# Side-chain changes in a minibinder against a histidine phosphatase family protein

The target was a histidine phosphatase family protein from Actinomycetota.

Target sequence: MKTLYLLRHAKAVQAIKHAWDPADDRNRPLTPSGIGDACEVGAWFARKEIRPGLALVSDATRTLETWHHLRATSQMDVPMRTMPELYLATTEQIIGLIQQVGESFTSLLIIGHNPGLAELAGAELSTSGMASAHFDGRWAECAPALAEWKIRRFR

Starting binder sequence: SEESEEERLERELRRELRILIKYSKDDPDFQNIVSEFFGGKPVDLSNPEELAKQFDVDDMIYILRGL

All structures and shifts in binding described here were predicted by computation, not measured in an experiment.

## Trial 1: Tyr62 to Asp

Changing Tyr62 to Asp, in the binder's fourth helix, made the modelled interface deteriorate. Neither the starting design nor the variant could be placed reliably on the target, so contacts could not explain the result. Chemically, a broad aromatic ring had given way to a short, negatively charged side chain.

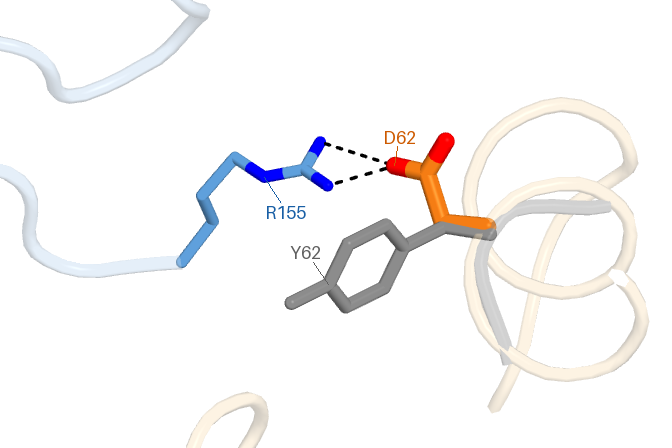
Tyr62 to Asp near target Arg155, with the old binder overlaid on the new pose, the old side chain in gray, the new one in orange and the target in blue. Dashes in these pictures mark polar contacts in a single prediction; the text counts only contacts that most of the models share.

## Trial 2: Tyr23 to Gln

With Tyr23 to Gln, in the binder's first helix, the modelled interface deteriorated relative to the start. Glutamine could still form hydrogen bonds but lacked tyrosine's flat packing surface. The ring may have mattered, although the binder's placement was too uncertain to show how.

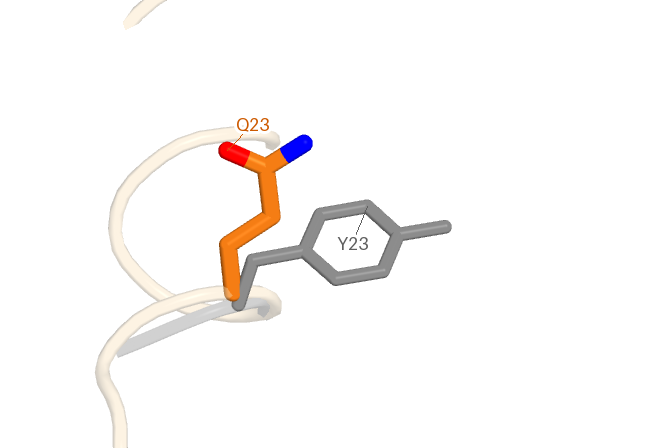
Tyr23 to Gln, with the old binder overlaid on the new pose and no target residue near enough to draw.

## Trial 3: Leu20 to Pro and Phe37 to Leu

This trial combined Leu20 to Pro in the binder's first helix with Phe37 to Leu in its second, and the modelled interface deteriorated. There were no dependable contacts to compare. Proline lacks the backbone hydrogen that helps hold a helix together, while leucine lacks phenylalanine's ring, so either change could have contributed.

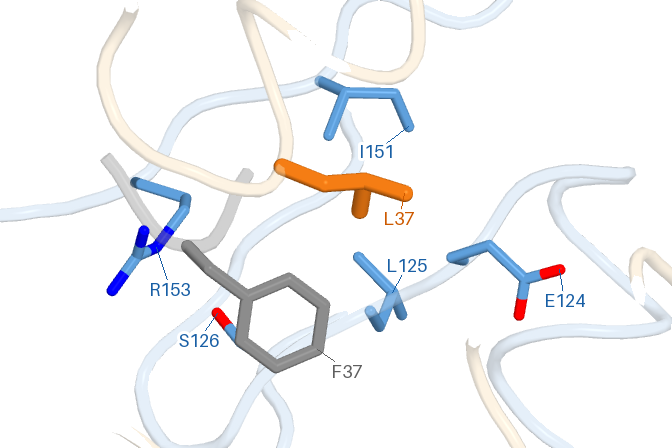
Phe37 to Leu near target Glu124, Leu125, Ile151 and Arg153, with the old binder overlaid on the new pose.

## Trial 4: Glu16 to Trp

After Glu16 to Trp, in the binder's first helix, the modelled interface deteriorated. The change removed a negative charge and introduced the bulkiest side chain available. With the binding position unresolved, those effects could not be told apart.

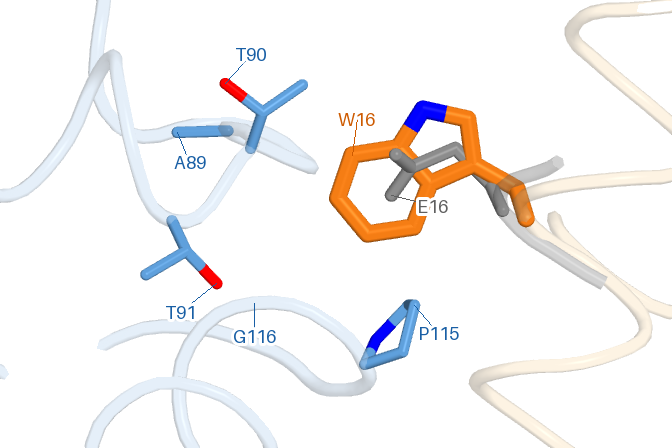
Glu16 to Trp beside target Ala89, Thr90, Thr91 and Pro115.

## Trial 5: Leu20 to Val and Ile61 to Gln

Pairing Leu20 to Val in the binder's first helix with Ile61 to Gln in its fourth caused the modelled interface to deteriorate. Valine is shorter than leucine and less suited to helices, and glutamine made a hydrophobic position polar. No trustworthy pose emerged, and neither change could be singled out.

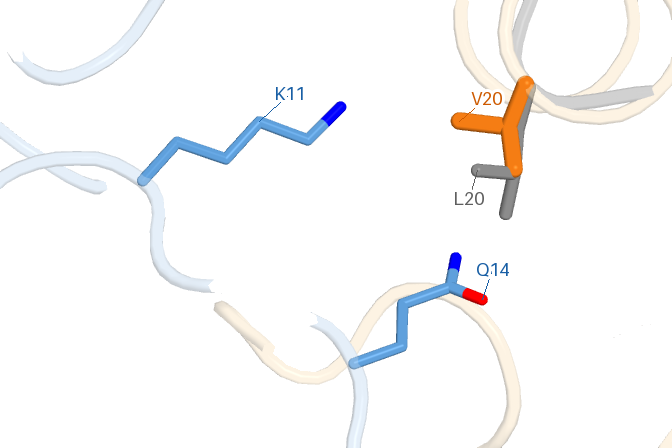
Leu20 to Val near target Lys11 and Gln14, with the old binder superimposed on the new pose.

## Trial 6: Ser24 to Tyr

Ser24 to Tyr, in the loop after the binder's first helix, led the modelled interface to deteriorate. A large ring might have crowded a turn that accommodated serine, but no reliable contacts supported that inference.

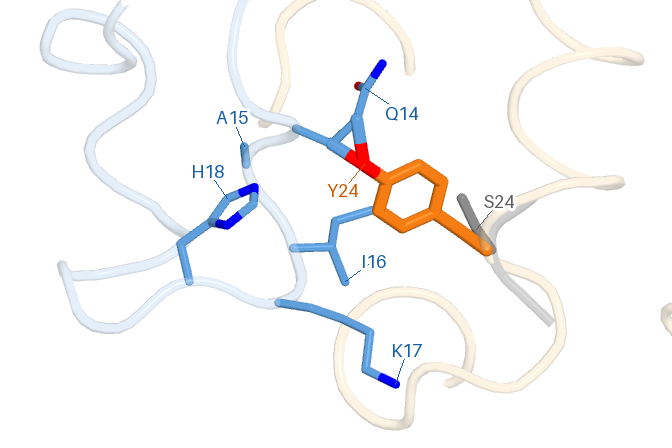
Ser24 to Tyr near target Gln14 through His18, with the old binder superimposed on the new pose.

## Trial 7: Ile61 to Arg

When the binder's fourth helix received Ile61 to Arg, the modelled interface deteriorated. The pose again remained uncertain. Both arginine here and glutamine in the earlier pair had replaced a hydrocarbon side chain with a polar one, which was consistent with a hydrophobic preference at this position.

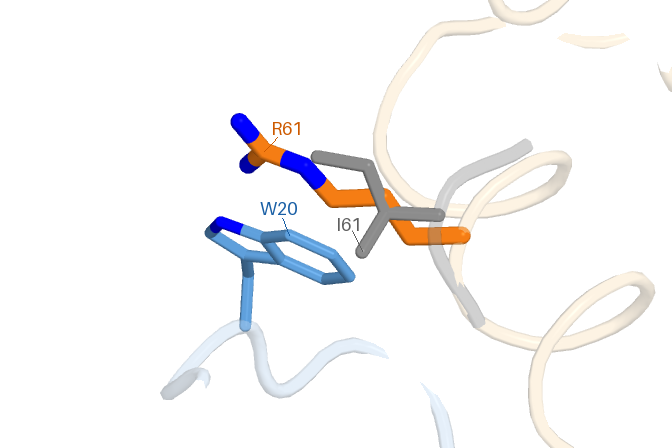
Ile61 to Arg beside target Trp20.

## Trial 8: Glu16 to His

The binder's first helix was altered by Glu16 to His, and the modelled interface deteriorated. Contacts offered no explanation. Since histidine is much smaller than tryptophan, the two results suggested that glutamate's charge, flexibility or tendency to form helices mattered beyond size alone.

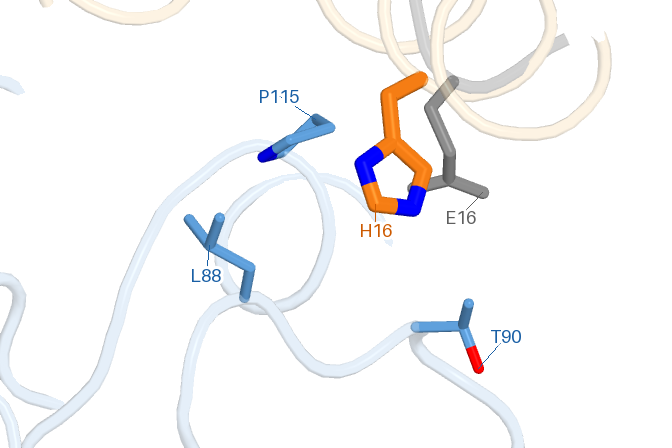
Glu16 to His near target Leu88, Thr90 and Pro115.

## Trial 9: Arg15 to Met and Phe37 to Trp

Arg15 to Met in the binder's first helix came with Phe37 to Trp in its second, and the modelled interface deteriorated. One change removed a positive charge and the other enlarged an aromatic side chain. Without a settled pose or separate variants, the cause stayed open.

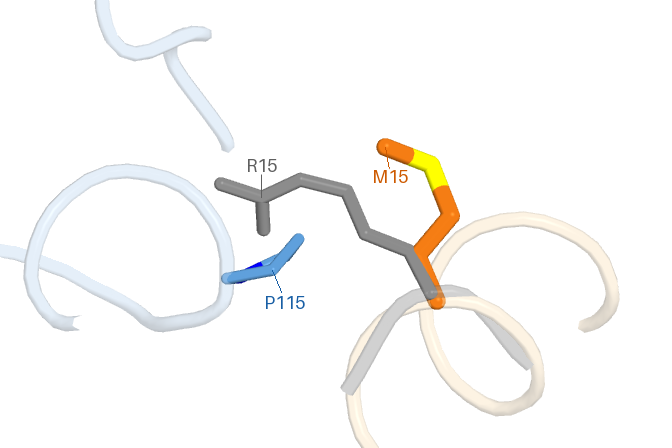
Arg15 to Met near target Pro115, with the old binder overlaid on the new pose.

## Trial 10: Leu20 to Ser and Gly66 to Trp

With Leu20 to Ser in the first helix and Gly66 to Trp in the binder's tail, the modelled interface deteriorated. Serine offered less hydrophobic surface than leucine, and tryptophan less backbone freedom than glycine. Every variant lacking Leu20 had now fared worse, but each carried a second change and none had interpretable contacts.

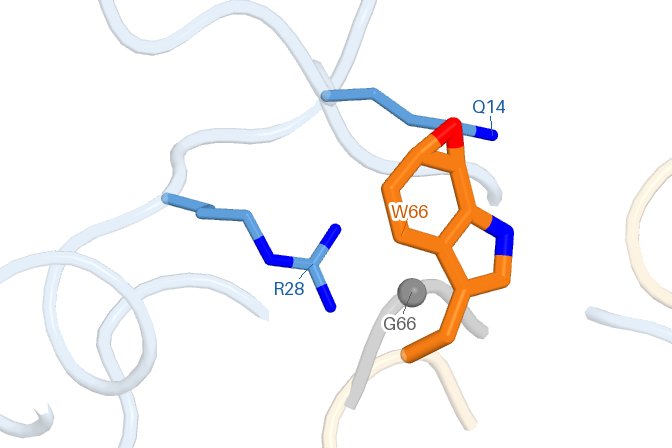
Gly66 to Trp near target Gln14 and Arg28.

## Trial 11: Tyr23 to Met and Leu67 to Gln

Making Tyr23 to Met in the first helix and Leu67 to Gln at the binder's C-terminus caused the modelled interface to deteriorate. Placement was still unreliable. The result fitted the idea that position 23 benefited from a ring, although the terminal glutamine could also have been responsible.

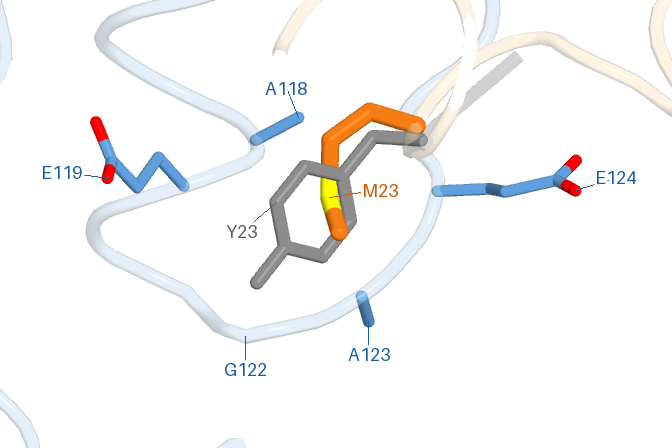
Tyr23 to Met beside target Ala118, Glu119, Gly122, Ala123 and Glu124.

## Trial 12: Arg15 to Lys

Arg15 to Lys, in the binder's first helix, left the modelled interface essentially unchanged. Both side chains are long and positively charged, which may explain the tolerance, though neither gave a well-defined pose. The starting sequence remained the best design so far.

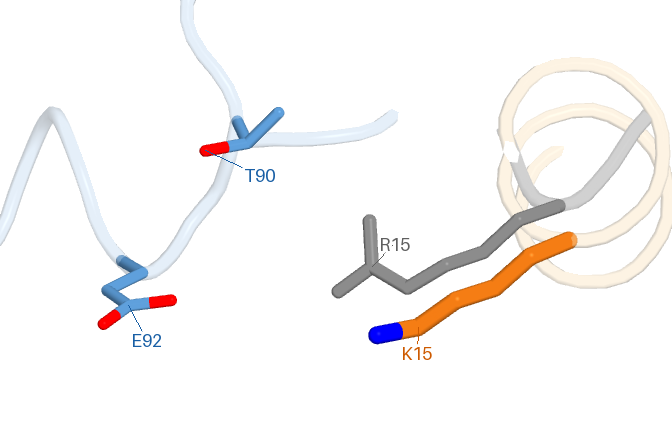
Arg15 to Lys near target Thr90 and Glu92.

## Trial 13: Asp26 to Asn

After Asp26 to Asn, in the loop between the binder's first two helices, the modelled interface improved greatly. The previously uncertain binder now took up a defined position. Its Asn26 rested against target Glu124 and formed hydrogen bonds with it, including through the backbone.

Aspartate and asparagine have nearly the same shape, but aspartate would repel a nearby glutamate, whereas asparagine's neutral amide can donate a hydrogen bond. Exchanging repulsion for a compatible polar contact probably helped anchor the loop. This variant became the best design so far.

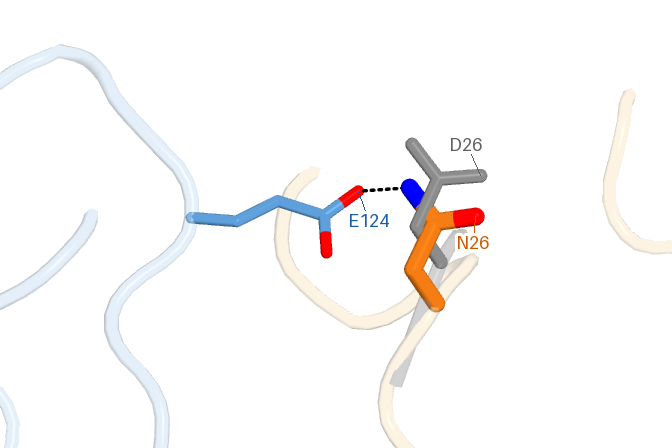
Asp26 to Asn beside target Glu124.

## Trial 14: Leu64 to Pro

Adding Leu64 to Pro to the fourth helix of the Asn26 design made the modelled interface deteriorate sharply. Binder Leu64 had lain against target Pro115, a natural pairing of nonpolar surfaces. With proline there, the binder no longer had a dependable pose. The change probably both removed that packing and disturbed the helix, and leucine was retained.

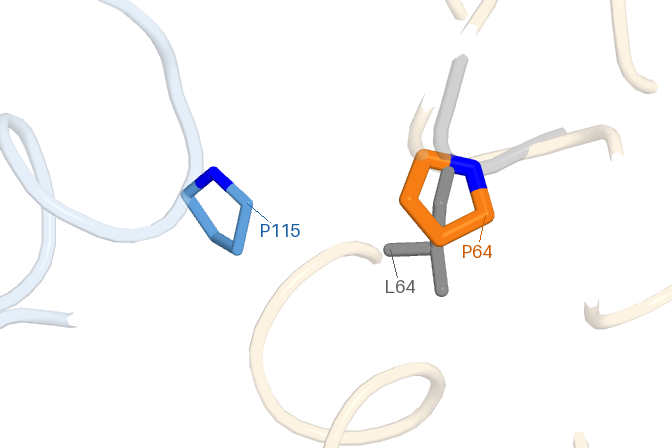
Leu64 to Pro beside target Pro115.

## Trial 15: Leu64 to Arg and Arg65 to Ala

Leu64 to Arg and Arg65 to Ala were made together in the binder's fourth helix, and the modelled interface deteriorated. Position 64 exchanged its contact with target Pro115 for one with Leu88. Position 65, which had touched target Asp25 and Leu88, now met Trp20 and kept its backbone hydrogen bond to Arg28.

Putting a charged residue where leucine had covered a nonpolar surface was a plausible cost, but this trial alone could not separate the changes. The pair was not carried forward.

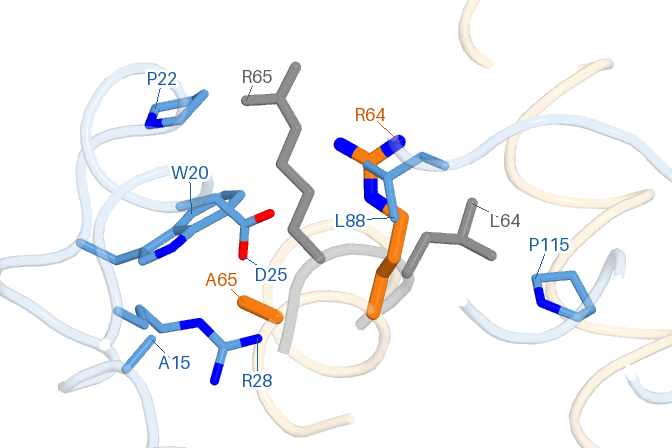
Leu64 to Arg and Arg65 to Ala among target Trp20, Asp25, Arg28, Leu88 and Pro115.

## Trial 16: Arg65 to Ala

With Arg65 to Ala alone in the binder's fourth helix, the modelled interface improved. Alanine gave up arginine's contact with target Leu88 but stayed against Asp25. It also preserved the backbone hydrogen bond to target Arg28 and added one to target Arg62.

A small, neutral side chain may have let the backbone approach these positively charged residues more easily. The comparison also pointed to Leu64 to Arg as the harmful part of the previous pair. Ala65 joined Asn26 in the best design so far.

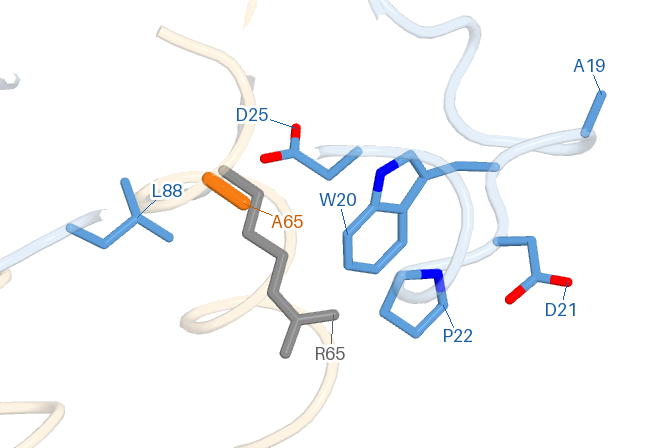
Arg65 to Ala near target Trp20, Pro22, Asp25 and Leu88.

## Trial 17: Asp56 to Ser and Leu67 to Gly

This trial combined Asp56 to Ser in a binder loop with Leu67 to Gly at the C-terminus, and the modelled interface improved. Position 56 had no persistent contact with the target before or after. At position 67, a backbone hydrogen bond to target His9 was replaced by one joining the backbones of Gly67 and target Ala15. Farther away, binder Leu20 gained packing against target Asn114.

Glycine's flexibility may have allowed a tail conformation less accessible to leucine or the glutamine tried earlier. However, Ser56 could have acted indirectly through the binder's shape or charge, so the credit belonged to the pair. Both changes entered the best design so far.

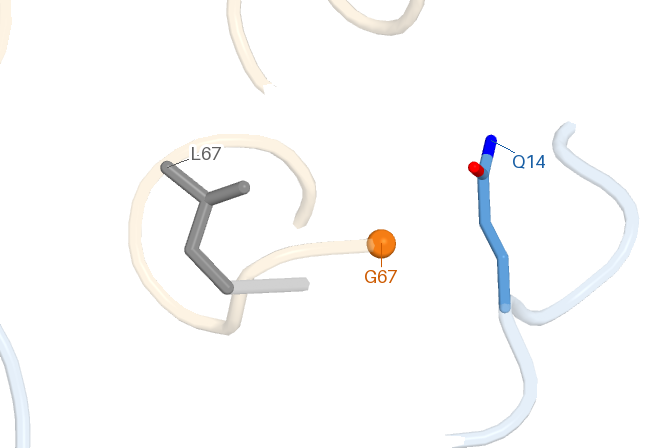
Leu67 to Gly near target Gln14, with the old binder superimposed on the new pose.

## Trial 18: Tyr62 to Arg

Following Tyr62 to Arg in the binder's fourth helix, the modelled interface deteriorated. Tyrosine had hydrogen-bonded to target Gln14 and the backbone of Ala15 while nestling against Ala15, Lys17 and Trp20. Arginine kept only the Trp20 contact, and binder Phe37 also lost its packing against target Lys17.

Since aspartate had also fared worse here, the position appeared to favor tyrosine's combination of a rigid ring and a hydroxyl over either charge. Tyr62 stayed.

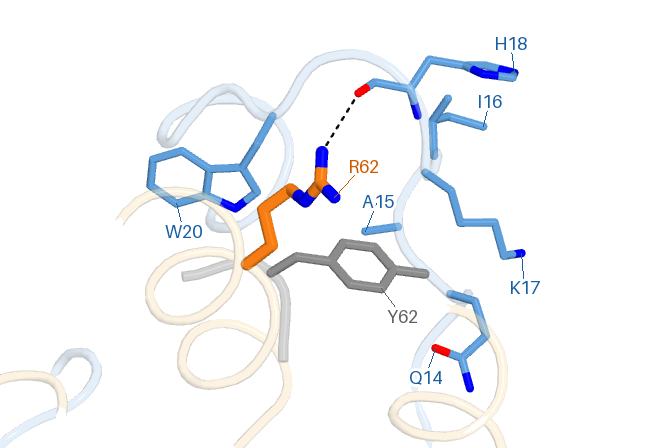
Tyr62 to Arg beside target Gln14, Ala15, Lys17 and Trp20.

## Trial 19: Asn26 to Arg and Asp27 to Gln

When Asn26 to Arg and Asp27 to Gln were made in the loop after the binder's first helix, the modelled interface deteriorated severely. Asn26 had engaged target Glu124, and Asp27 had formed a salt bridge with target Arg8. Afterwards, the binder could not be positioned with confidence.

Arginine might seem a good partner for glutamate, but it may have been too long for this site, while neutral glutamine could not maintain the salt bridge. Either change might have caused the loss, and neither was kept.

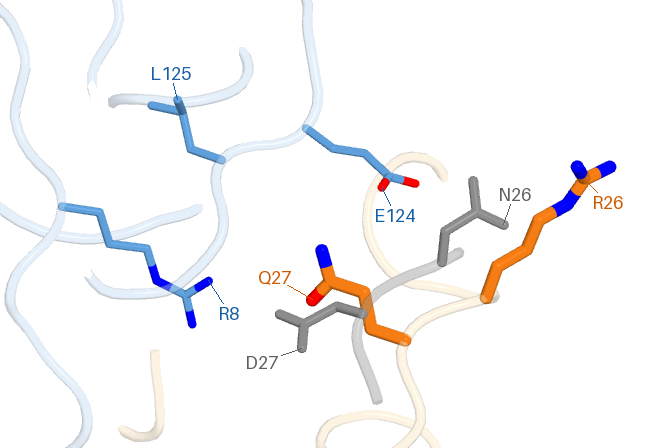
Asn26 to Arg and Asp27 to Gln near target Arg8, Glu124 and Leu125.

## The resulting design

The best design overall came from trial 17 and carried Asp26 to Asn, Asp56 to Ser, Arg65 to Ala and Leu67 to Gly. Its modelled interface had improved greatly over the start, and its pose was predicted with confidence.

Final binder sequence: SEESEEERLERELRRELRILIKYSKNDPDFQNIVSEFFGGKPVDLSNPEELAKQFSVDDMIYILAGG

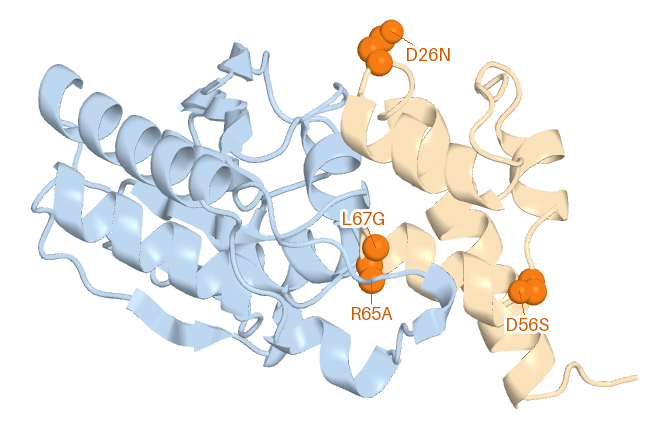
The whole final complex, with the target in pale blue, the binder in pale orange and the side chains that differ from the start as orange spheres.

## What this target wants from a binder

The predictions most clearly favored a compact, neutral hydrogen-bonding residue at binder position 26, with asparagine meeting target Glu124. The backbone of binder Lys25 bonded to the same glutamate. Nearby, the acidic binder residues Asp27 and Asp29 formed salt bridges with target Arg8 and Lys11, respectively, although neither was tested alone.

Along the first helix, the favored design paired a positive charge at position 15 with target Glu92 and set Glu16 against target Thr90. The binder's hydrophobic Ile19 and Leu20 covered target Pro115, and Tyr23 lay across target Ala118, Glu119, Gly122 and Ala123. These contacts may explain several early setbacks, though only in hindsight.

Elsewhere, the predictions favored nonpolar side chains at binder positions 61 and 64, facing target Trp20 and Pro115, and tyrosine at 62 for both packing and hydrogen bonding. Binder Glu36 and Phe37 added contacts with target Gln14 and Lys17. Small residues suited the backbone hydrogen bonds near the binder's end, with direct support for Ala65 and support for Gly67 only alongside Ser56.

For predicted binding, the things to avoid were aspartate at binder position 26, the joint replacement of Asn26 and Asp27, aromatic residues at 16 or 24, loss of the tyrosines at 23 or 62, arginine at the hydrophobic positions 61 or 64, and proline in the helices that met the target.